Scientist: The target is MraZ, a transcriptional regulator from Enterobacterales, and the binder is a nanobody.

Target sequence: MFRGATVVNLDSKGRLAVPTRYRDLLNEEMQGQMVCTIDLHQPCLLLYPLPEWEIIEQKLSRLSSMISAERRIQRLLLGHASECQMDGSGRLLIAATLRQHAGLSKEVMLVGQLNKFELWDEQTWYQQVKDDIDAQQSTQEPLSERLQDLSL

Starting nanobody: QVKLEESGGGSVQAGGSLRLSCAASGHKFSIINAGWFRQVPGKEREGVARIITINGYSWYADSVRDRFTISQDNAKNTVYLQMNSLKLEDTAIYYCTLVADPEEDGDEWIPVWGQGTQVTVSS

Predicted structure:
Amino acid sequence: MFRGATVVNLDSKGRLAVPTRYRDLLNEEMQGQMVCTIDLHQPCLLLYPLPEWEIIEQKLSRLSSMISAERRIQRLLLGHASECQMDGSGRLLIAATLRQHAGLSKEVMLVGQLNKFELWDEQTWYQQVKDDIDAQQSTQEPLSERLQDLSL
Amino acid sequence: QVKLEESGGGSVQAGGSLRLSCAASGHKFSIINAGWFRQVPGKEREGVARIITINGYSWYADSVRDRFTISQDNAKNTVYLQMNSLKLEDTAIYYCTLVADPEEDGDEWIPVWGQGTQVTVSS
Repeated sequence: MFRGATVVNLDSKGRLAVPTRYRDLLNEEMQGQMVCTIDLHQPCLLLYPLPEWEIIEQKLSRLSSMISAERRIQRLLLGHASECQMDGSGRLLIAATLRQHAGLSKEVMLVGQLNKFELWDEQTWYQQVKDDIDAQQSTQEPLSERLQDLSL
Repeated sequence: QVKLEESGGGSVQAGGSLRLSCAASGHKFSIINAGWFRQVPGKEREGVARIITINGYSWYADSVRDRFTISQDNAKNTVYLQMNSLKLEDTAIYYCTLVADPEEDGDEWIPVWGQGTQVTVSS
């Protein structure tokens, strides 16, 4: 289970340094294999261990390419999917088109999201967090049933 | 090296509009993200607007949200700030900044800053 946010560096070749606390898990259980794609809604990337991506792929394979909305989701997620192999130094190469999509520069926020990571430009991440906090404080959005039942 | 030329500043009455331009020139670069900051003399520089060039994601400071619009023209390597419904408190020096792709092996991602353009709003 991945959680928390950590600033990591992206070098000029587009290689991302994986935090040491994740390297053993990813190497031993997943052979360092990851898949990176775009997020559908936010200006970030999704970075899955390969086994988790295969679950997502199976779900996407059940969509119909004859239905416009479903084909669009396939095109966005599958069409941007890029396989990444962690190297001997614990780095992952992020494809240039993906880095450009999320506006990534030197400082990247690696955000654990249970079964995957999100990759954000650090500046964009803090802007998003500020907006999320403001929305939580100033707007009373209707709560979903799951949120109504959530006790913190 | 990437150079920035800012233009479009000047004086305007409250409620008016201005459009700032930031033209980038240089040898072999691509703009990844860009933004505008402003500074009132004696105060800290504050972020105004920011854009990720390829997907158009943009962010605005609360004080300018719904009044200002950041946009881009990739063919001209130019970023714009459309400022509508200007207020006295919008008076400041406005700075353009951008992040470009590294030019050589081992180079760091380096923000480039413009020299600033004055915007003055009068009643």

Where is the site?

Colleague: It spans the target's helical stretches Arg99–Ala102 and Gln123–Asp131, strand residue Asp121, and loops around Ser12, Pro43 and Gly103. Numbering is sequential along each chain, not by antibody convention. All structures and binding effects here are model predictions, not experimental findings.

Scientist: In the binder's CDR2, Arg50 forms a salt bridge with target Asp121 and hydrogen bonds to Gln123 and Thr124, while Tyr57 rests on target Pro43 and Thr124. Is Arg50→Gln with Tyr57→Thr bad news for binding?

Colleague: Yes, predicted binding is far worse, with no reliable pose. Losing the charge, the ring or both could be responsible.

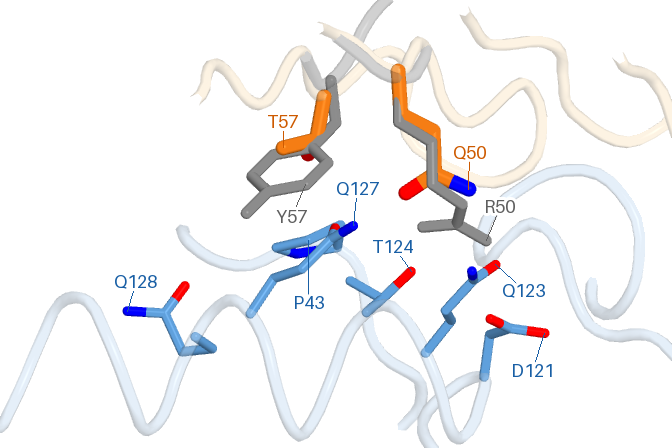
Arg50→Gln and Tyr57→Thr overlaid on the earlier pose near target Asp121 and Pro43, with old side chains gray, new ones orange and target residues blue. Here and below, any dashes link polar atoms that lie close in one sampled model; some don't hold up in repeat predictions, and the text doesn't count them.

Scientist: CDR1's Asn33 hydrogen bonds to the target's Gly103 backbone, and CDR2's Ile52 lies against target Ala102 and Gly103. Would Asn33→Val with Ile52→Val bind less well?

Colleague: Yes, much less well in the prediction, which finds no convincing placement. Valine's side chain cannot hydrogen bond and is shorter than isoleucine's, so either mutation might matter.

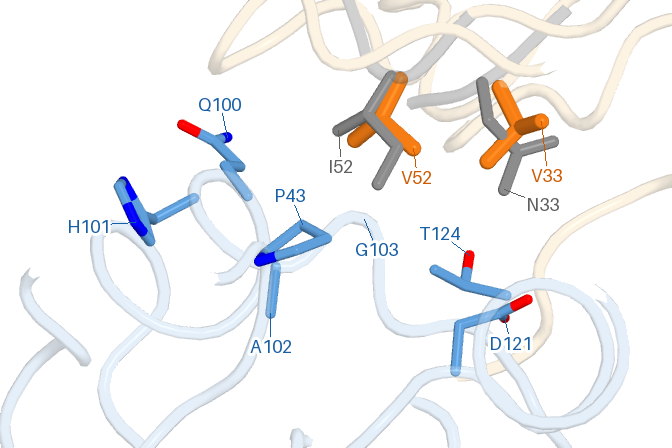
Asn33→Val and Ile52→Val overlaid near target Ala102 and Gly103.

Scientist: Tyr57 covers target Pro43 and Thr124, and CDR3's Asp105 pairs with target Lys13. Tell me if Tyr57→Asn with Asp105→Asn compromises binding.

Colleague: Predicted binding is badly compromised, and the pose is uncertain. Both variants lacking a ring at 57 fare poorly, but each carries another mutation.

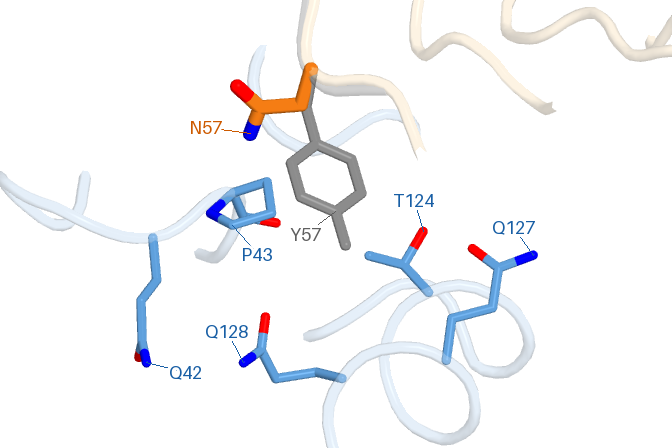
Tyr57→Asn overlaid near target Pro43 and Thr124.

Scientist: In CDR3, Gly106's backbone hydrogen bonds to target Ser12, and Glu108 has no lasting contact. Say whether Gly106→Glu with Glu108→Val hurts or helps.

Colleague: It helps predicted binding, and becomes the best design so far. Glu106 forms a salt bridge with target Lys13, and Val108 settles against Ser12. Charge pairing, added packing or both may explain the gain.

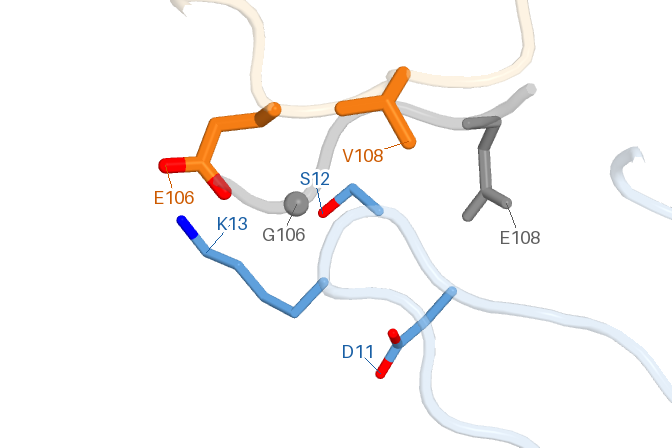
Gly106→Glu and Glu108→Val beside target Ser12 and Lys13, with the old binder overlaid on the new pose.

Scientist: CDR2's Ile54 packs against target Gln100 and His101, and Tyr57 against Pro43. Tell me plainly whether Ile54→Ala with Tyr57→Phe helps or harms.

Colleague: It is predicted to help, so both are carried forward. Ala54 only grazes those target residues, while Phe57 stays on Pro43. An aromatic ring suits proline's nonpolar face, but the contacts don't explain the improvement.

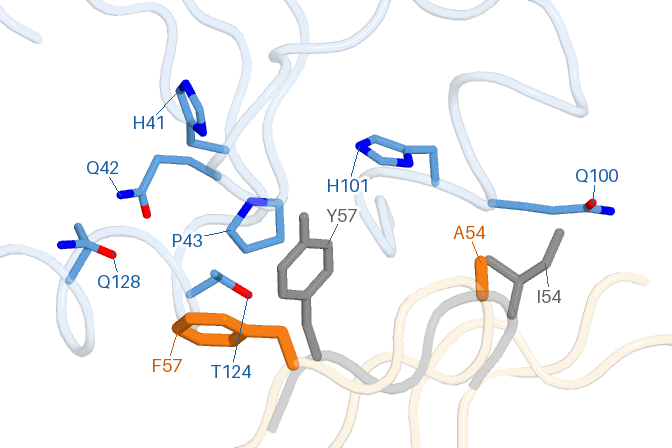
Ile54→Ala and Tyr57→Phe near target Gln100, His101 and Pro43.

Scientist: CDR2's Asn55 hydrogen bonds to the target's His101 backbone, and CDR3's Asp107 brushes target Ser12. Is Asn55→Lys with Asp107→Asn bad news?

Colleague: Yes, computed binding falls sharply, with no trustworthy pose. Lysine may fit poorly where a short amide sat, though Asn107 could contribute.

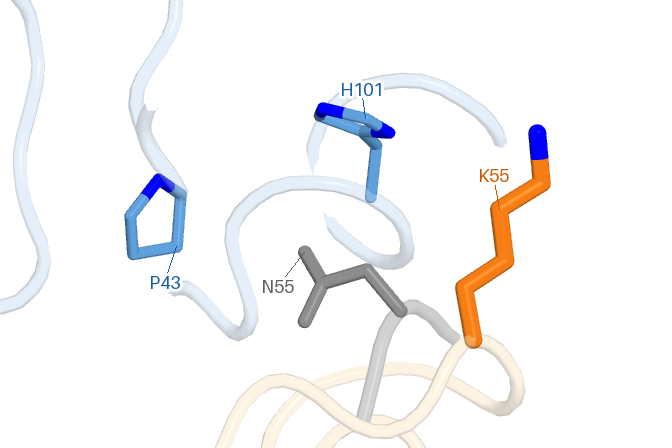
Asn55→Lys near target Pro43 and His101.

Scientist: Asn33 still bonds to the target's Gly103 backbone. Would Asn33→Lys bind less well than the best design so far?

Colleague: No, it is predicted to bind better, and takes over as best. Lys33 keeps that bond, adds one to target Ser105 and forms a salt bridge with Asp121. Its length probably brings a positive charge within reach of that acid.

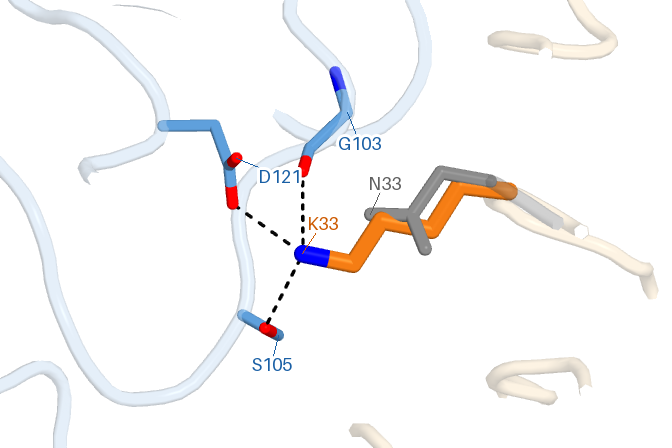
Asn33→Lys with target Gly103, Ser105 and Asp121.

Scientist: Phe57 sits on target Gln42 and Pro43. Does reverting it, Phe57→Tyr, compromise binding?

Colleague: No, predicted binding is intact, though Phe57 stays. Tyrosine touches target Pro43 and Thr124 and hydrogen bonds to Gln127, while binder Ile52 and Trp59 lose some packing. These changes may cancel.

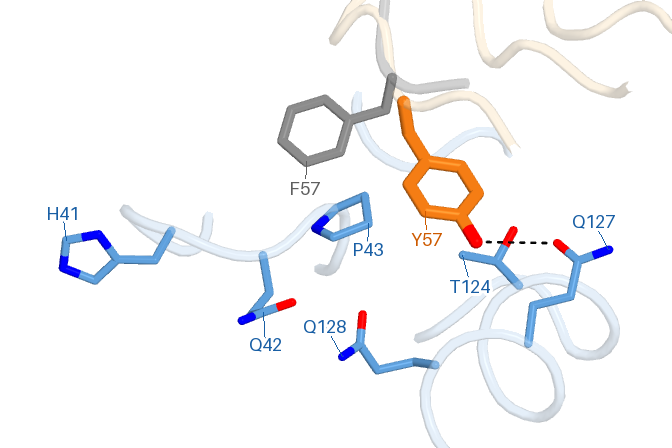
Phe57→Tyr near target Pro43, Thr124 and Gln127.

Scientist: CDR1's Ile32 leans on target Gln100 and Gly103. Does Ile32→Thr hurt or help?

Colleague: It hurts predicted binding. Thr32 retains only Gly103, and binder Glu106 loses its bridge to target Lys13. A polar side chain may suit this spot less well.

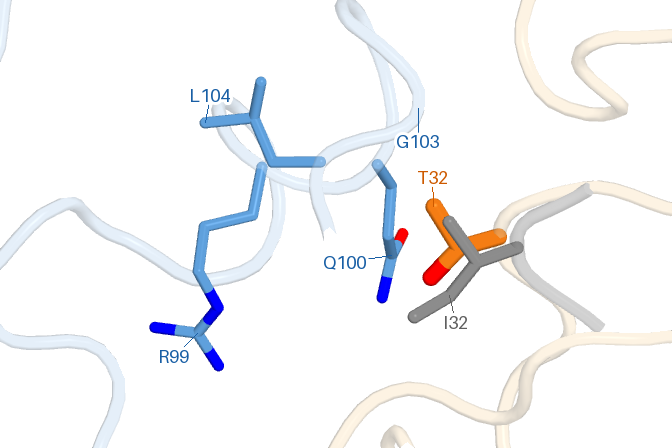
Ile32→Thr near target Gln100 and Gly103.

Scientist: CDR1's Ser30 skims target Gln100, and CDR3's Glu104 makes no steady contact. Does Ser30→Arg with Glu104→Asp help or harm?

Colleague: Neither, really, in the prediction, so neither is kept. Arg30 packs against Gln100, Asp104 stays unengaged, and the Glu106 bridge lapses. Both positions seem peripheral.

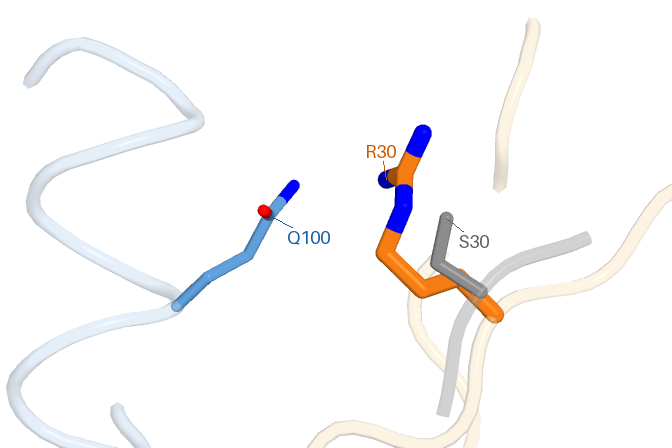
Ser30→Arg beside target Gln100.

Scientist: Phe57 contacts target Gln42 and Pro43, and CDR3's Val99 hardly reaches target Ser105. Is Phe57→Tyr with Val99→Pro bad news?

Colleague: Yes, predicted binding is weaker. Tyr57 makes the same contacts as in the reversion, and Pro99 has no stable partner. Since tyrosine alone is neutral, proline is the likelier cause.

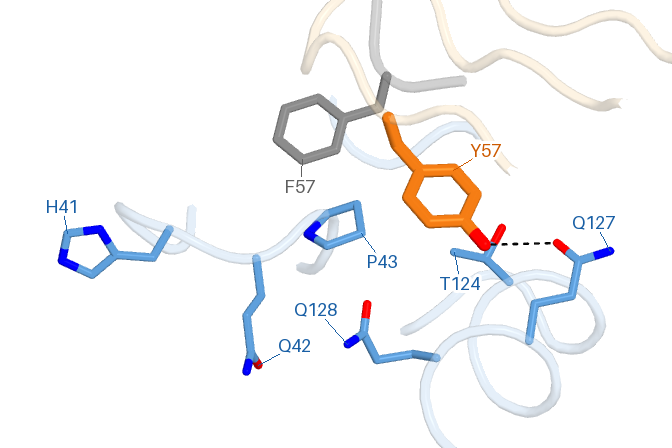
Phe57→Tyr near target Gln42, Pro43 and Gln127.

Scientist: Asn55 bonds to the target's His101 backbone, and Asp107 grazes target Ser12. Would Asn55→Thr with Asp107→Gly bind less well?

Colleague: No, about as well by prediction, and the best design so far stands. Thr55 packs on His101 instead, and Gly107 still brushes Ser12. Neither the hydrogen bond nor the acid appears essential.

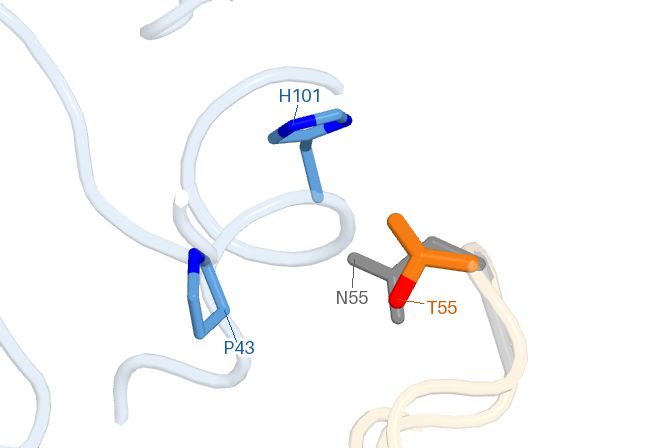
Asn55→Thr near target Pro43 and His101.

Scientist: Val99 has only that faint contact with target Ser105. Tell me if Val99→Pro alone compromises binding.

Colleague: Yes, predicted binding suffers. Pro99 holds no steady contact, and binder Ile32, Phe57 and Trp59 each lose some packing. Proline restricts the backbone and may distort the base of CDR3.

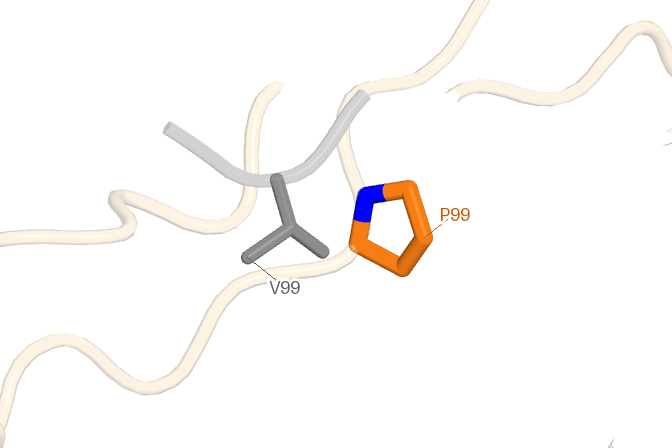
Val99→Pro, with the old binder overlaid on the new pose and no target residue close enough to draw.

Scientist: CDR3's Trp109 lies against target Ser105 and Lys106. Say whether Trp109→Thr hurts or helps.

Colleague: It is predicted to hurt. Thr109 scarcely meets Ser105, and salt bridges vanish from binder Asp101 to target Arg99 and from binder Glu106 to target Lys13. The large ring probably both covers the surface and steadies CDR3.

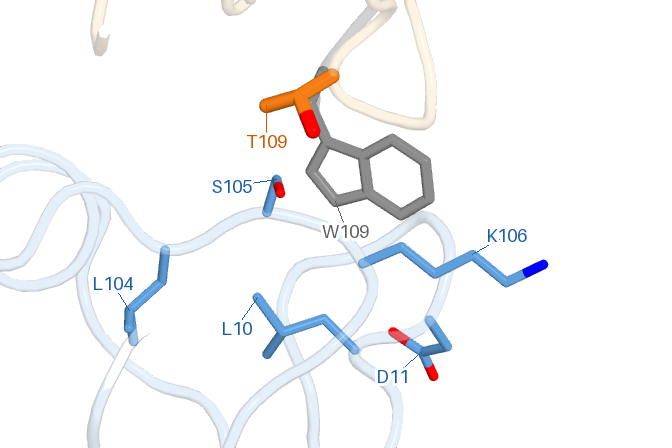
Trp109→Thr near target Ser105 and Lys106.

Scientist: Back to Ile32, on target Gln100 and Gly103. Does Ile32→Val help or harm?

Colleague: Predicted binding is about unchanged, and Ile32 stays. Valine keeps only Gly103, just as the similarly shaped threonine does, which suggests that nonpolar character matters more than touching Gln100.

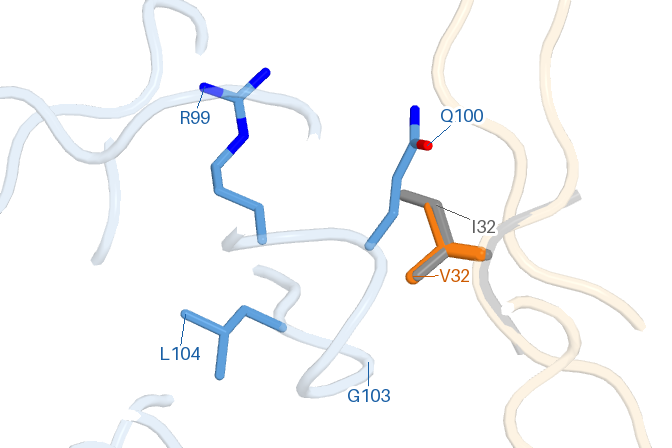
Ile32→Val near target Gln100 and Gly103.

Scientist: With Ile32 on those same target residues, is Ile32→Ser bad news?

Colleague: Yes, modelled binding weakens. Ser32 touches Gln100 but not Gly103, and the Glu106 bridge goes. This also fits a preference for a nonpolar side chain.

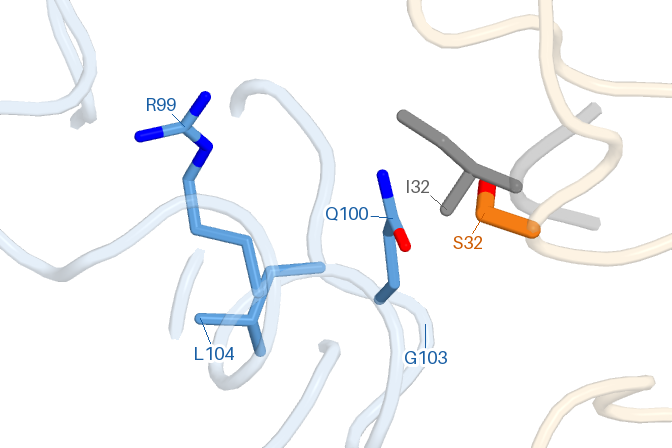
Ile32→Ser near target Gln100 and Gly103.

Scientist: Ser30 skims target Gln100, and Trp109 covers target Ser105 and Lys106. Would Ser30→Arg with Trp109→Thr bind less well?

Colleague: Yes, it is expected to bind less well. Arg30 reaches Gln100, but Thr109 only brushes Ser105, and the same CDR3 salt bridges disappear. Arginine apparently cannot make up for the missing tryptophan.

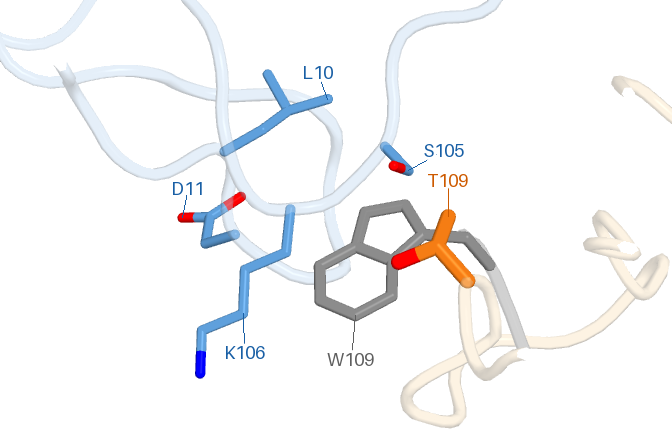
Trp109→Thr beside target Ser105 and Lys106.

Scientist: Which design is best overall?

Colleague: The one carrying Asn33→Lys, Ile54→Ala, Tyr57→Phe, Gly106→Glu and Glu108→Val. Its predicted binding is far better than the start's, with moderate confidence in the interface.

Final nanobody: QVKLEESGGGSVQAGGSLRLSCAASGHKFSIIKAGWFRQVPGKEREGVARIITANGFSWYADSVRDRFTISQDNAKNTVYLQMNSLKLEDTAIYYCTLVADPEEDEDVWIPVWGQGTQVTVSS

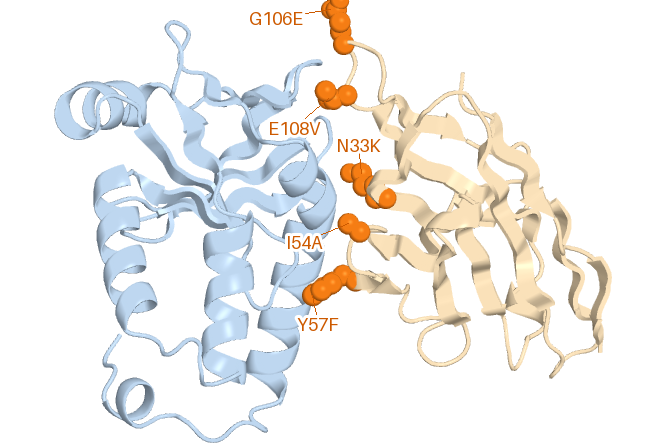
The final complex, with the target pale blue, the binder pale orange and side chains that differ from the start as orange spheres.

Scientist: So what does this target want from a binder?

Colleague: The predictions favor positive charge facing target Asp121, from binder Lys33 and Arg50, although only Lys33 is tested alone. They favor a nonpolar residue at binder position 32 against target Gly103, either aromatic tried at 57 against Pro43, and bulky Trp109 against Ser105 and Lys106. Binder Ile52 and Trp59 add packing around target Pro43. Binder Glu106 and Val108 are favored as a pair beside target Lys13 and Ser12, and compact residues fit at 54 and 55.

They argue against small polar residues at binder positions 32 and 109, and proline at 99. Losing Arg50 or the ring at 57, or placing valine at 33 or 52 or lysine at 55, also looks risky, though that evidence comes only from paired mutations.